Q: The target is a DUF1834 domain-containing protein from Pseudomonadota: MSHLDTVRAAIVARLQSVANIGAVHDYQRYAADLARMKALYVSEIGGKSQVRGWYVSRVSRVETAPFIGRRAVTCGWVIRGYMALADADESEITFDNLVESICDTFRADETLGGTVATTSFAGRDNDGPEQVGPQAPEIGPVMFAGVLCHAARLELITRWFLQDAP

The starting design is an 86-residue minibinder: SKSTNWSDKTPEEKAQFYQYLIQDEAIRERLRDAPDLDGPEARELRRIIRAVKRQMFDMGPHMRGHVKFVLGVEDEYDEYVFRRRQ

The predicted pose of the binder on its target:
Amino acid sequence: MSHLDTVRAAIVARLQSVANIGAVHDYQRYAADLARMKALYVSEIGGKSQVRGWYVSRVSRVETAPFIGRRAVTCGWVIRGYMALADADESEITFDNLVESICDTFRADETLGGTVATTSFAGRDNDGPEQVGPQAPEIGPVMFAGVLCHAARLELITRWFLQDAP
Amino acid sequence: SKSTNWSDKTPEEKAQFYQYLIQDEAIRERLRDAPDLDGPEARELRRIIRAVKRQMFDMGPHMRGHVKFVLGVEDEYDEYVFRRRQ
């Protein structure tokens, strides 16, 4: 199997390690009707069914040769998540804490179990502090699969060197 | 942090935005179910979607990033559905 498959699986495994994460997909899954779409992202949380789910998508790949005879692959990943909105249950706070837990677990394992060299990078202009793990530039409500949800877009960058396939 | 724009909204502003999201989804559901995507009903539904989008943007400059995020989610799903009908 490709090293890309290994890295994707490691990202999914980190997400799955978060308590009450919900459904985790290794690609953006769709269905043509809302009932089937909803079913892809329904999970049991505390014995109760609700929309709570995430998917992982690769959005870019850049290959460089920083040293003679050695190549580096840098991939951009997007992790999108949706959780049913229930204001009376203070779901906004629950979702904020869920996003924090995701970021914490990636920070605690910056090499994704040794599958990548790093998940920490300087900003695009190389003039800001190093970004560690996934960044959450957008958090707020959406309609997803016909359900009013809290939603987040997380952005993760991984870099590894081409030597031997794992 | 870019993620804080929504958290700065009052409960009244949040409630109004939820109403726009519900309205937008109801119209998009009718459009997805329209028998003729090029017919007069579908064109009217698209006009209403554009009007609701304008109302969302008119809530203020701090809403623009989140409105783009929200409408992108819906537009991606609509594109998937409409492609399957062709």

Where do they meet?

A: The site spans the target's strand residues E138 to F144, their neighbours R80, Y82 and L148, and a loop and helix from Q28 to M37. The binder covers it with helices 1 and 3 and an N-terminal loop. Every structure and outcome here is computed, with nothing measured. Each variant is compared with the baseline, the best design so far.

Q: Binder E76, in helix 3, forms a salt bridge with target R80 and hydrogen bonds with Q28 and Y30. What does E76D do?

A: The modelled interface deteriorates sharply, and the binder cannot be placed reliably. Aspartate keeps the charge but is one carbon shorter, so it probably cannot reach the same partners.

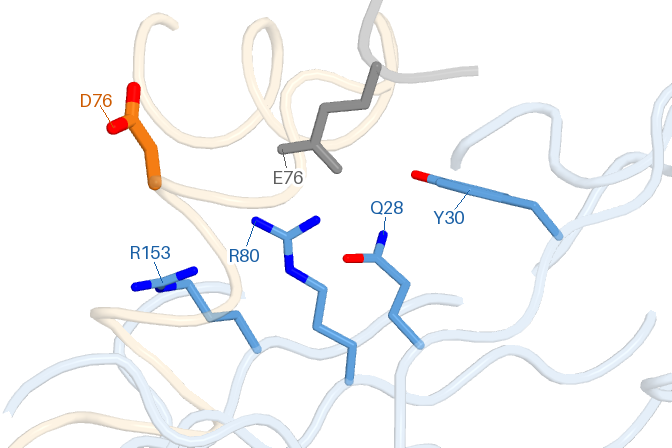
E76D is overlaid on the baseline pose, with the old side chain gray, the new one orange and target Q28, Y30, R80 and R153 blue. Each close-up shows one of several predicted models, with close polar atoms joined by dashes; the discussion ignores those that don't recur across predictions.

Q: Nearby, binder E74 only grazes target M143. What about E74D?

A: The modelled interface deteriorates badly, leaving no trustworthy pose. So faint a contact does not explain this, though aspartate's poor fit in helices may contribute.

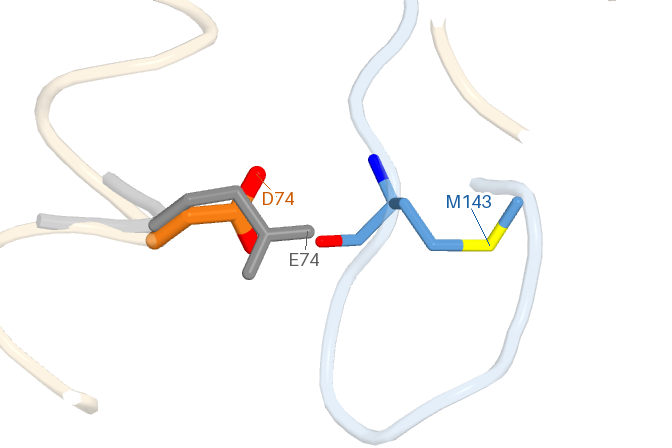
E74D is shown beside target M143.

Q: The binder's loop residue W6 rests on target G140 and P141. What if W6T is paired with E76W, at the salt bridge to target R80?

A: There is a large deterioration, with no dependable model of the complex. A broad ring and a charged partner disappear together, so their effects cannot be separated.

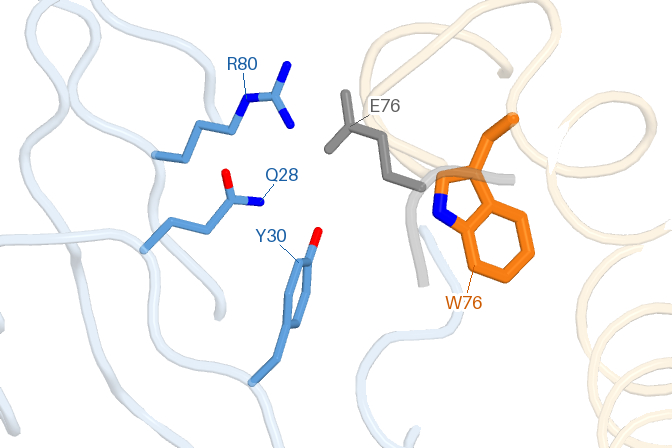
E76W is overlaid on the baseline pose near target Q28, Y30 and R80.

Q: How does E74Y fare, at the position that grazes target M143?

A: The modelled interface improves, and this variant becomes the baseline. Y74 lies against M143 and hydrogen bonds to its backbone, while binder L21 loses its M143 contact. An aromatic ring probably suits the nonpolar methionine better than either acid does.

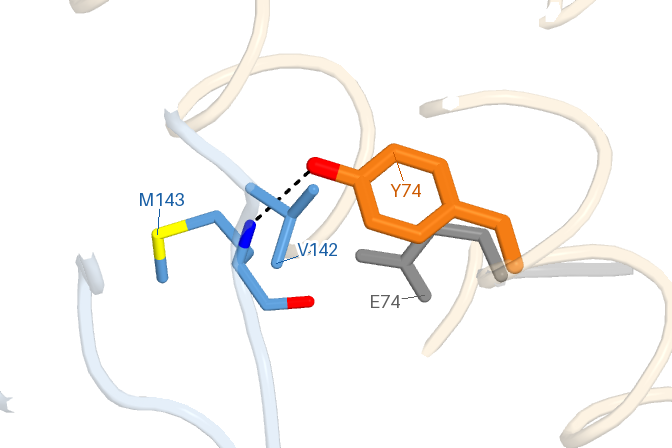
E74Y is shown with target V142 and M143.

Q: Binder I48, in helix 2, has no consistent contact with the target. What happens with I48Q?

A: This mutation improves the modelled interface and is carried forward. Q48 has no consistent contact either, and binder E76 loses its hydrogen bond to target Y30, so the contacts leave the gain unexplained.

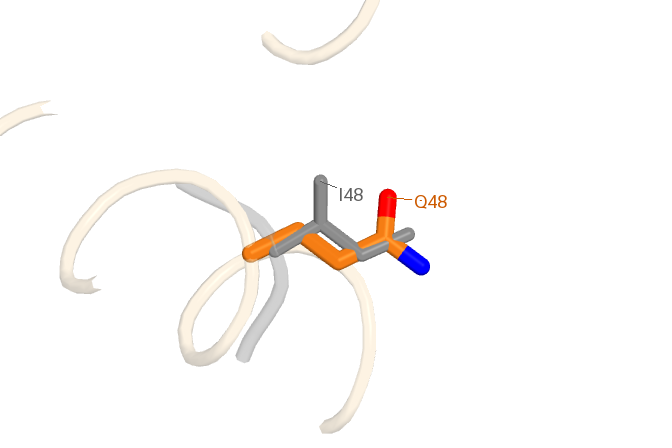
I48Q is shown with no target residue close enough to draw.

Q: In helix 1, binder E29 leans on target L34. What does E29L change?

A: The modelled interface deteriorates. L29 still meets L34, but contacts shift elsewhere: binder E25 and E76 gain hydrogen bonds, while H66 lets go of target G140 and P141. The cost may lie in how the whole binder sits.

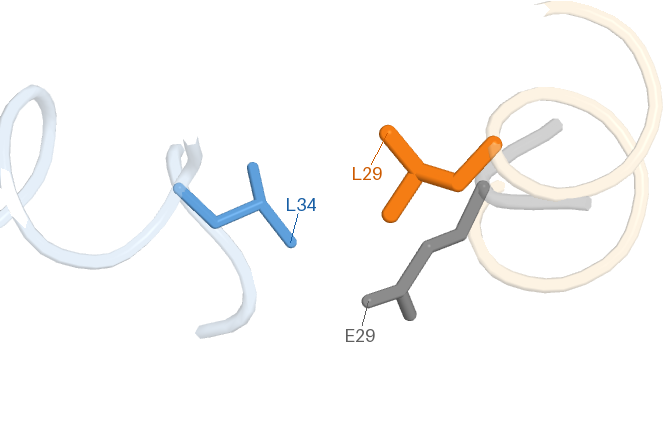
E29L is shown against target L34.

Q: Binder L21, also in helix 1, nestles among target P141, V142 and L148. And L21Y?

A: The deterioration is severe, and the model offers no reliable placement. Tyrosine is probably too bulky, and too polar at its tip, for this hydrophobic patch.

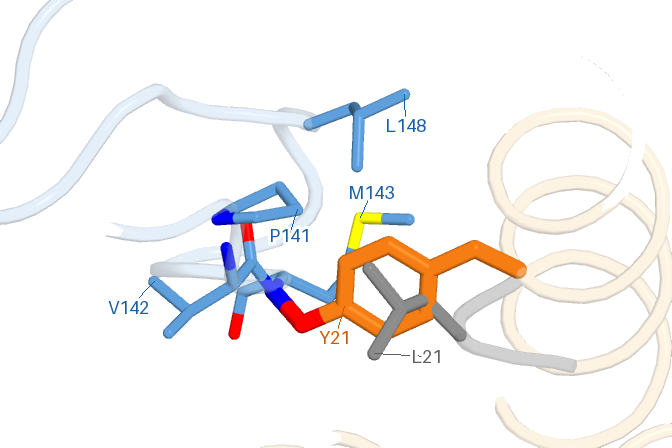
L21Y is shown among target P141, V142, M143 and L148.

Q: Binder Y80, in helix 3, covers target Y30, A31 and A32 and hydrogen bonds to the Y30 backbone. What does Y80F do?

A: The modelled interface holds about level, so the baseline keeps tyrosine. F80 covers the same residues without the hydrogen bond, which suggests the hydroxyl adds little.

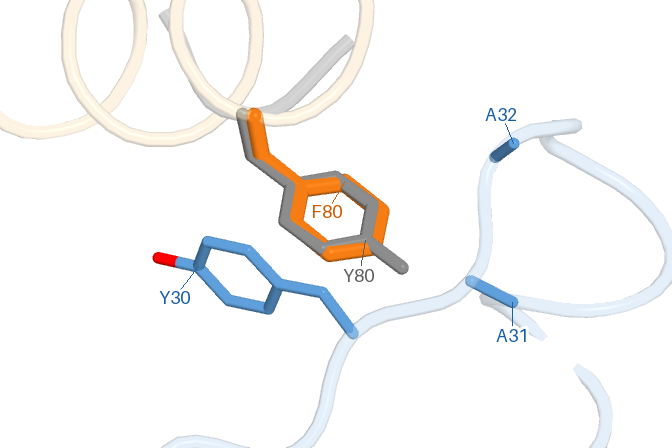
Y80F is shown over target Y30, A31 and A32.

Q: Binder Y18, in helix 1, spans target L85, P141 and L148. How does Y18L compare?

A: With leucine, the modelled interface deteriorates. L18 keeps P141 and L148 but misses L85, so it seems too small to cover the patch.

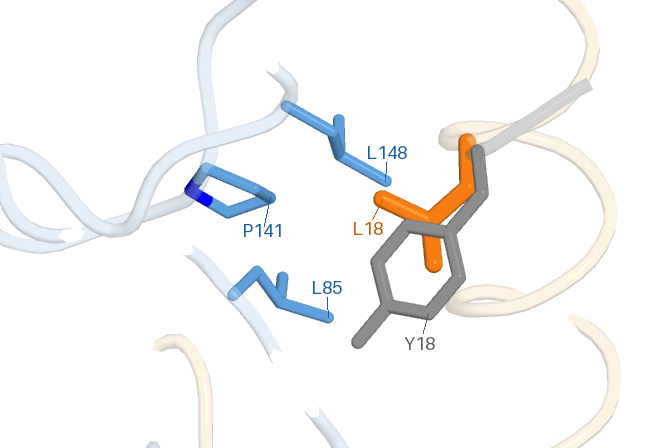
Y18L is shown with target L85, P141 and L148.

Q: Late in helix 3, binder V81 touches target A32. What about V81E?

A: The modelled interface deteriorates steeply, and the binder's position becomes uncertain. A likely cause is that a charge now faces an alanine, whose methyl group cannot compensate for displaced water.

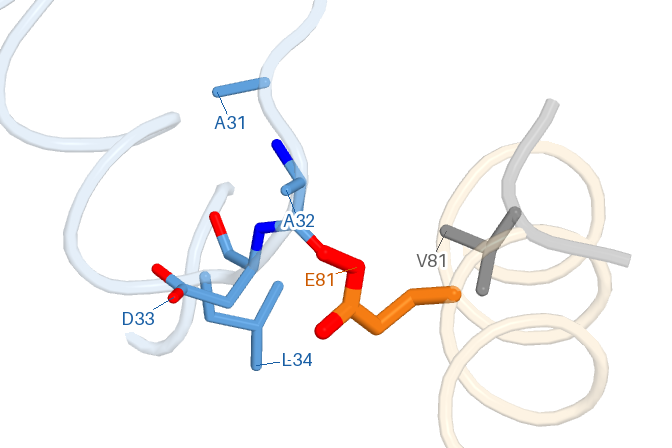
V81E is shown near target A31, A32, D33 and L34.

Q: Binder G65, in helix 3, just brushes target E138. What follows from G65E?

A: The modelled interface is essentially unchanged, and glycine stays. E65 also just brushes E138, so the like charges can probably avoid each other.

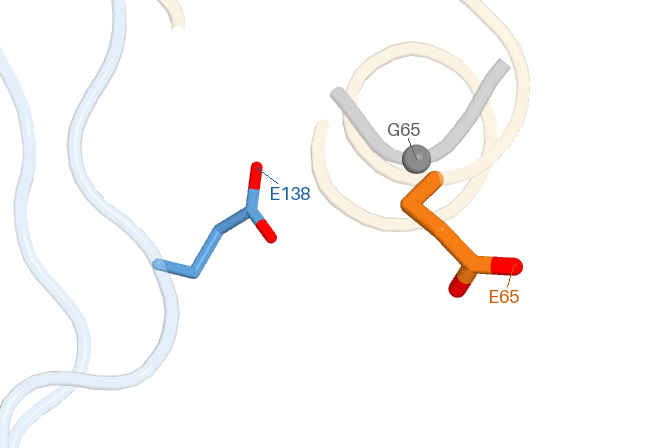
G65E is shown beside target E138.

Q: Binder F69, in helix 3, sits on target E138, V142, A151 and R153. What if F69Y comes with L21W, facing target P141, V142 and L148?

A: The modelled interface deteriorates greatly, with no credible pose. Crowding at position 21 would agree with L21Y, but neither mutation is isolated here.

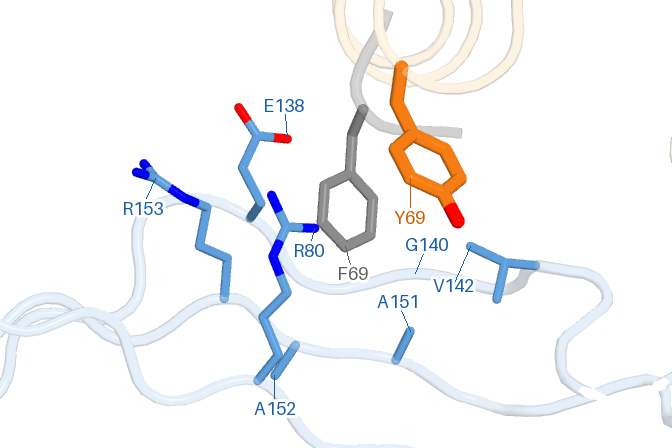
F69Y is overlaid on the baseline pose among target residues including E138, V142, A151 and R153.

Q: In helix 3, binder V70 contacts target V142, and binder R84 skims target A32. How do V70A and R84Q do together?

A: The modelled interface improves, and both join the baseline. A70 still contacts V142, while Q84 has no lasting contact. Binder L21 regains target M143 and binder F69 reaches target G140, as binder H66 loses its hold on G140 and P141. The smaller alanine may let the helix settle differently, though either mutation could be responsible.

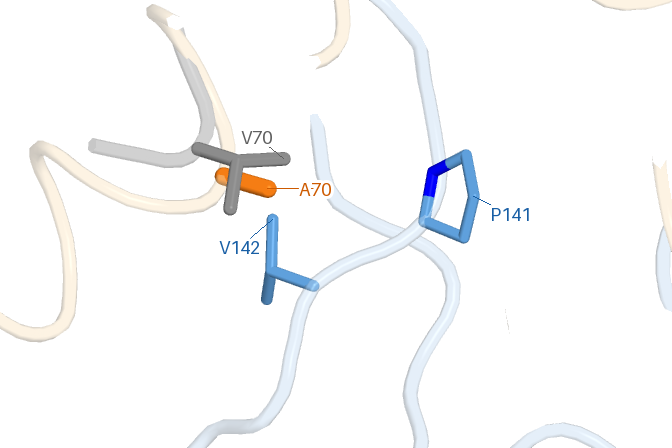
V70A is shown with target P141 and V142.

Q: Binder H66, in helix 3, now only grazes target I139 and G140. What does H66Y do?

A: The modelled interface fares about the same, so histidine remains. Y66 rests on G140 and the backbone of binder S7 hydrogen bonds to target E92, but binder L21 loses target M143. The changes may offset one another.

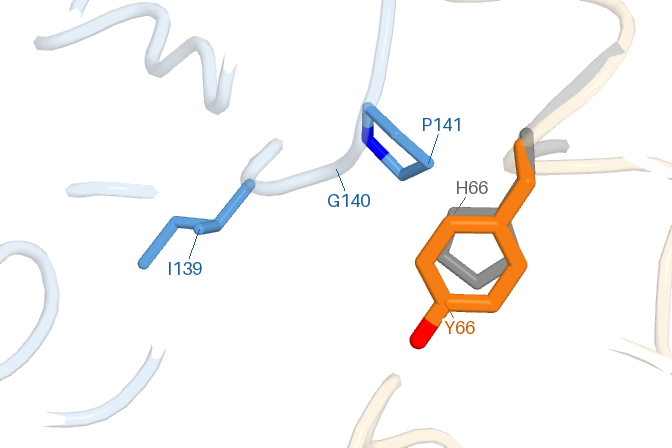
H66Y is shown near target I139, G140 and P141.

Q: In helix 1, binder R32 barely reaches target L34, and binder Y18 spans target L85, P141 and L148. What about Y18K with R32M?

A: The pair makes the modelled interface deteriorate. M32 settles against L34, and K18 gains a salt bridge with target D87 but loses P141. Losing the ring may outweigh those gains, although the pairing prevents firm blame.

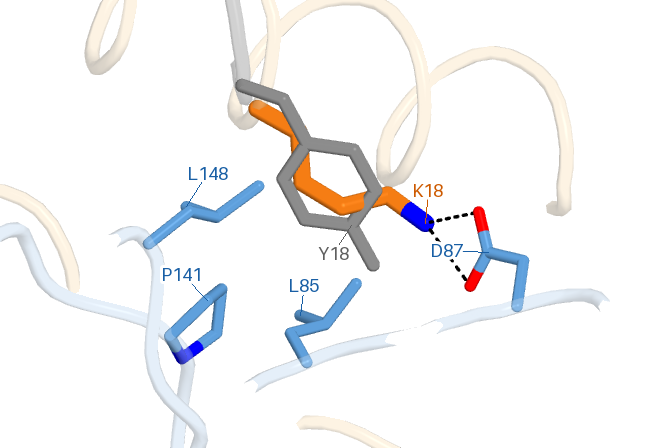
Y18K is shown with target L85, D87, P141 and L148.

Q: In helix 3, binder V73 meets target Y82 and V142. Binder Y77 lies on target Y30, L34 and M37 and hydrogen bonds to the A31 backbone. What do V73I and Y77F give?

A: They give a large deterioration of the modelled interface. I73 keeps the same partners, but F77 loses the hydrogen bond and trades Y30 for target D33. Binder Y80 and V81 also lose contacts with that loop. The hydroxyl may hold this end of the helix in place, though isoleucine's extra bulk could also matter.

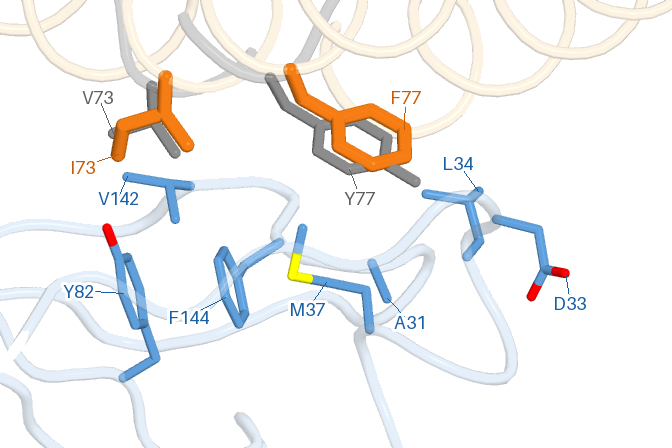
Y77F and V73I are shown among target residues including A31, D33, L34, M37, Y82 and V142.

Q: What about W6M, where the binder's loop covers target G140 and P141, together with A70L, facing target V142?

A: The modelled interface deteriorates sharply. M6 retains only P141, and L70 still touches V142. Binder H66 gains contacts, while F69 loses target G140 and A152. Leucine may prop the helix away, or the lost tryptophan ring may be to blame.

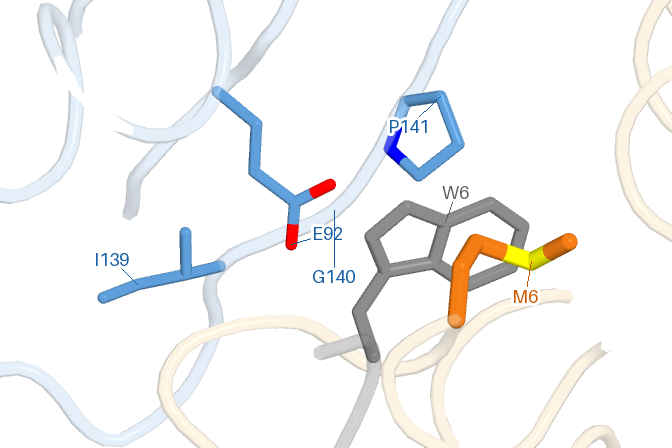
W6M is shown with target E92, I139, G140 and P141.

Q: And Y18R alone, over target L85, P141 and L148?

A: Here the modelled interface deteriorates greatly. R18 keeps L85 and L148, but loses P141 and forms no salt bridge. Each replacement for Y18 drops part of this nonpolar patch, which suggests the ring is valuable because it covers all of it.

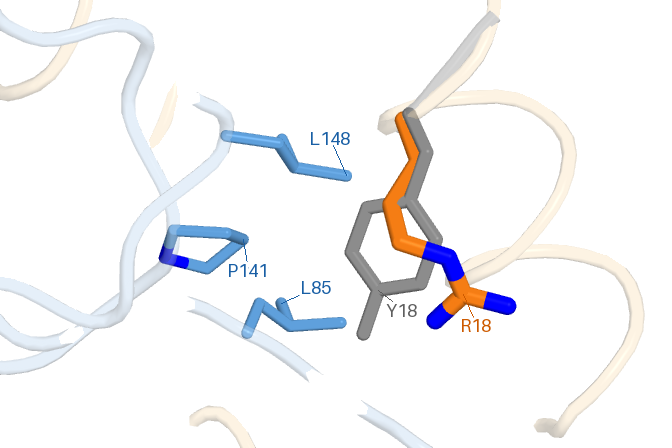
Y18R is shown against target L85, P141 and L148.

Q: Which design ranks highest overall?

A: It is the one carrying I48Q, V70A, E74Y and R84Q: SKSTNWSDKTPEEKAQFYQYLIQDEAIRERLRDAPDLDGPEARELRRQIRAVKRQMFDMGPHMRGHVKFALGVYDEYDEYVFRQRQ

Its modelled interface is confidently predicted and far better than that of the starting design.

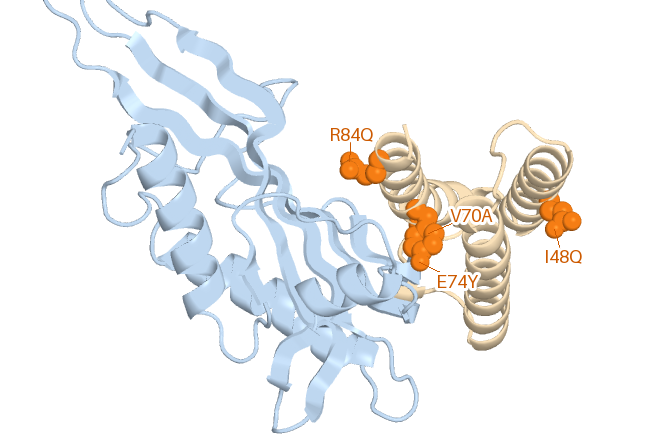
The final complex has the target in pale blue and the binder in pale orange, with side chains that differ from the start as orange spheres.

Q: What does this target want from a binder?

A: The predictions favor nonpolar cover for the target's G140 to M143 stretch and L148. Binder W6, F17, Y18, L21, F69 and V73 supply it, with the clearest evidence for a ring at 18 and a compact aliphatic side chain at 21. Tyrosine is preferred to an acid at 74, and a small residue seems to suit 70, though that rests on paired mutations.

At the target's Y30 to M37 segment, they favor binder Y77 with its hydrogen bond to the backbone, a ring at 80 and nonpolar V81. Glutamate at 76 reaches target R80, and binder K14 pairs with target E92, though no variant tests K14.

The predictions argue against aspartate at 74 or 76, bulky rings at 21, charges at 18 or 81, and leucine at 29. Binder positions 65 and 66 tolerate the mutations tried, with no predicted gain.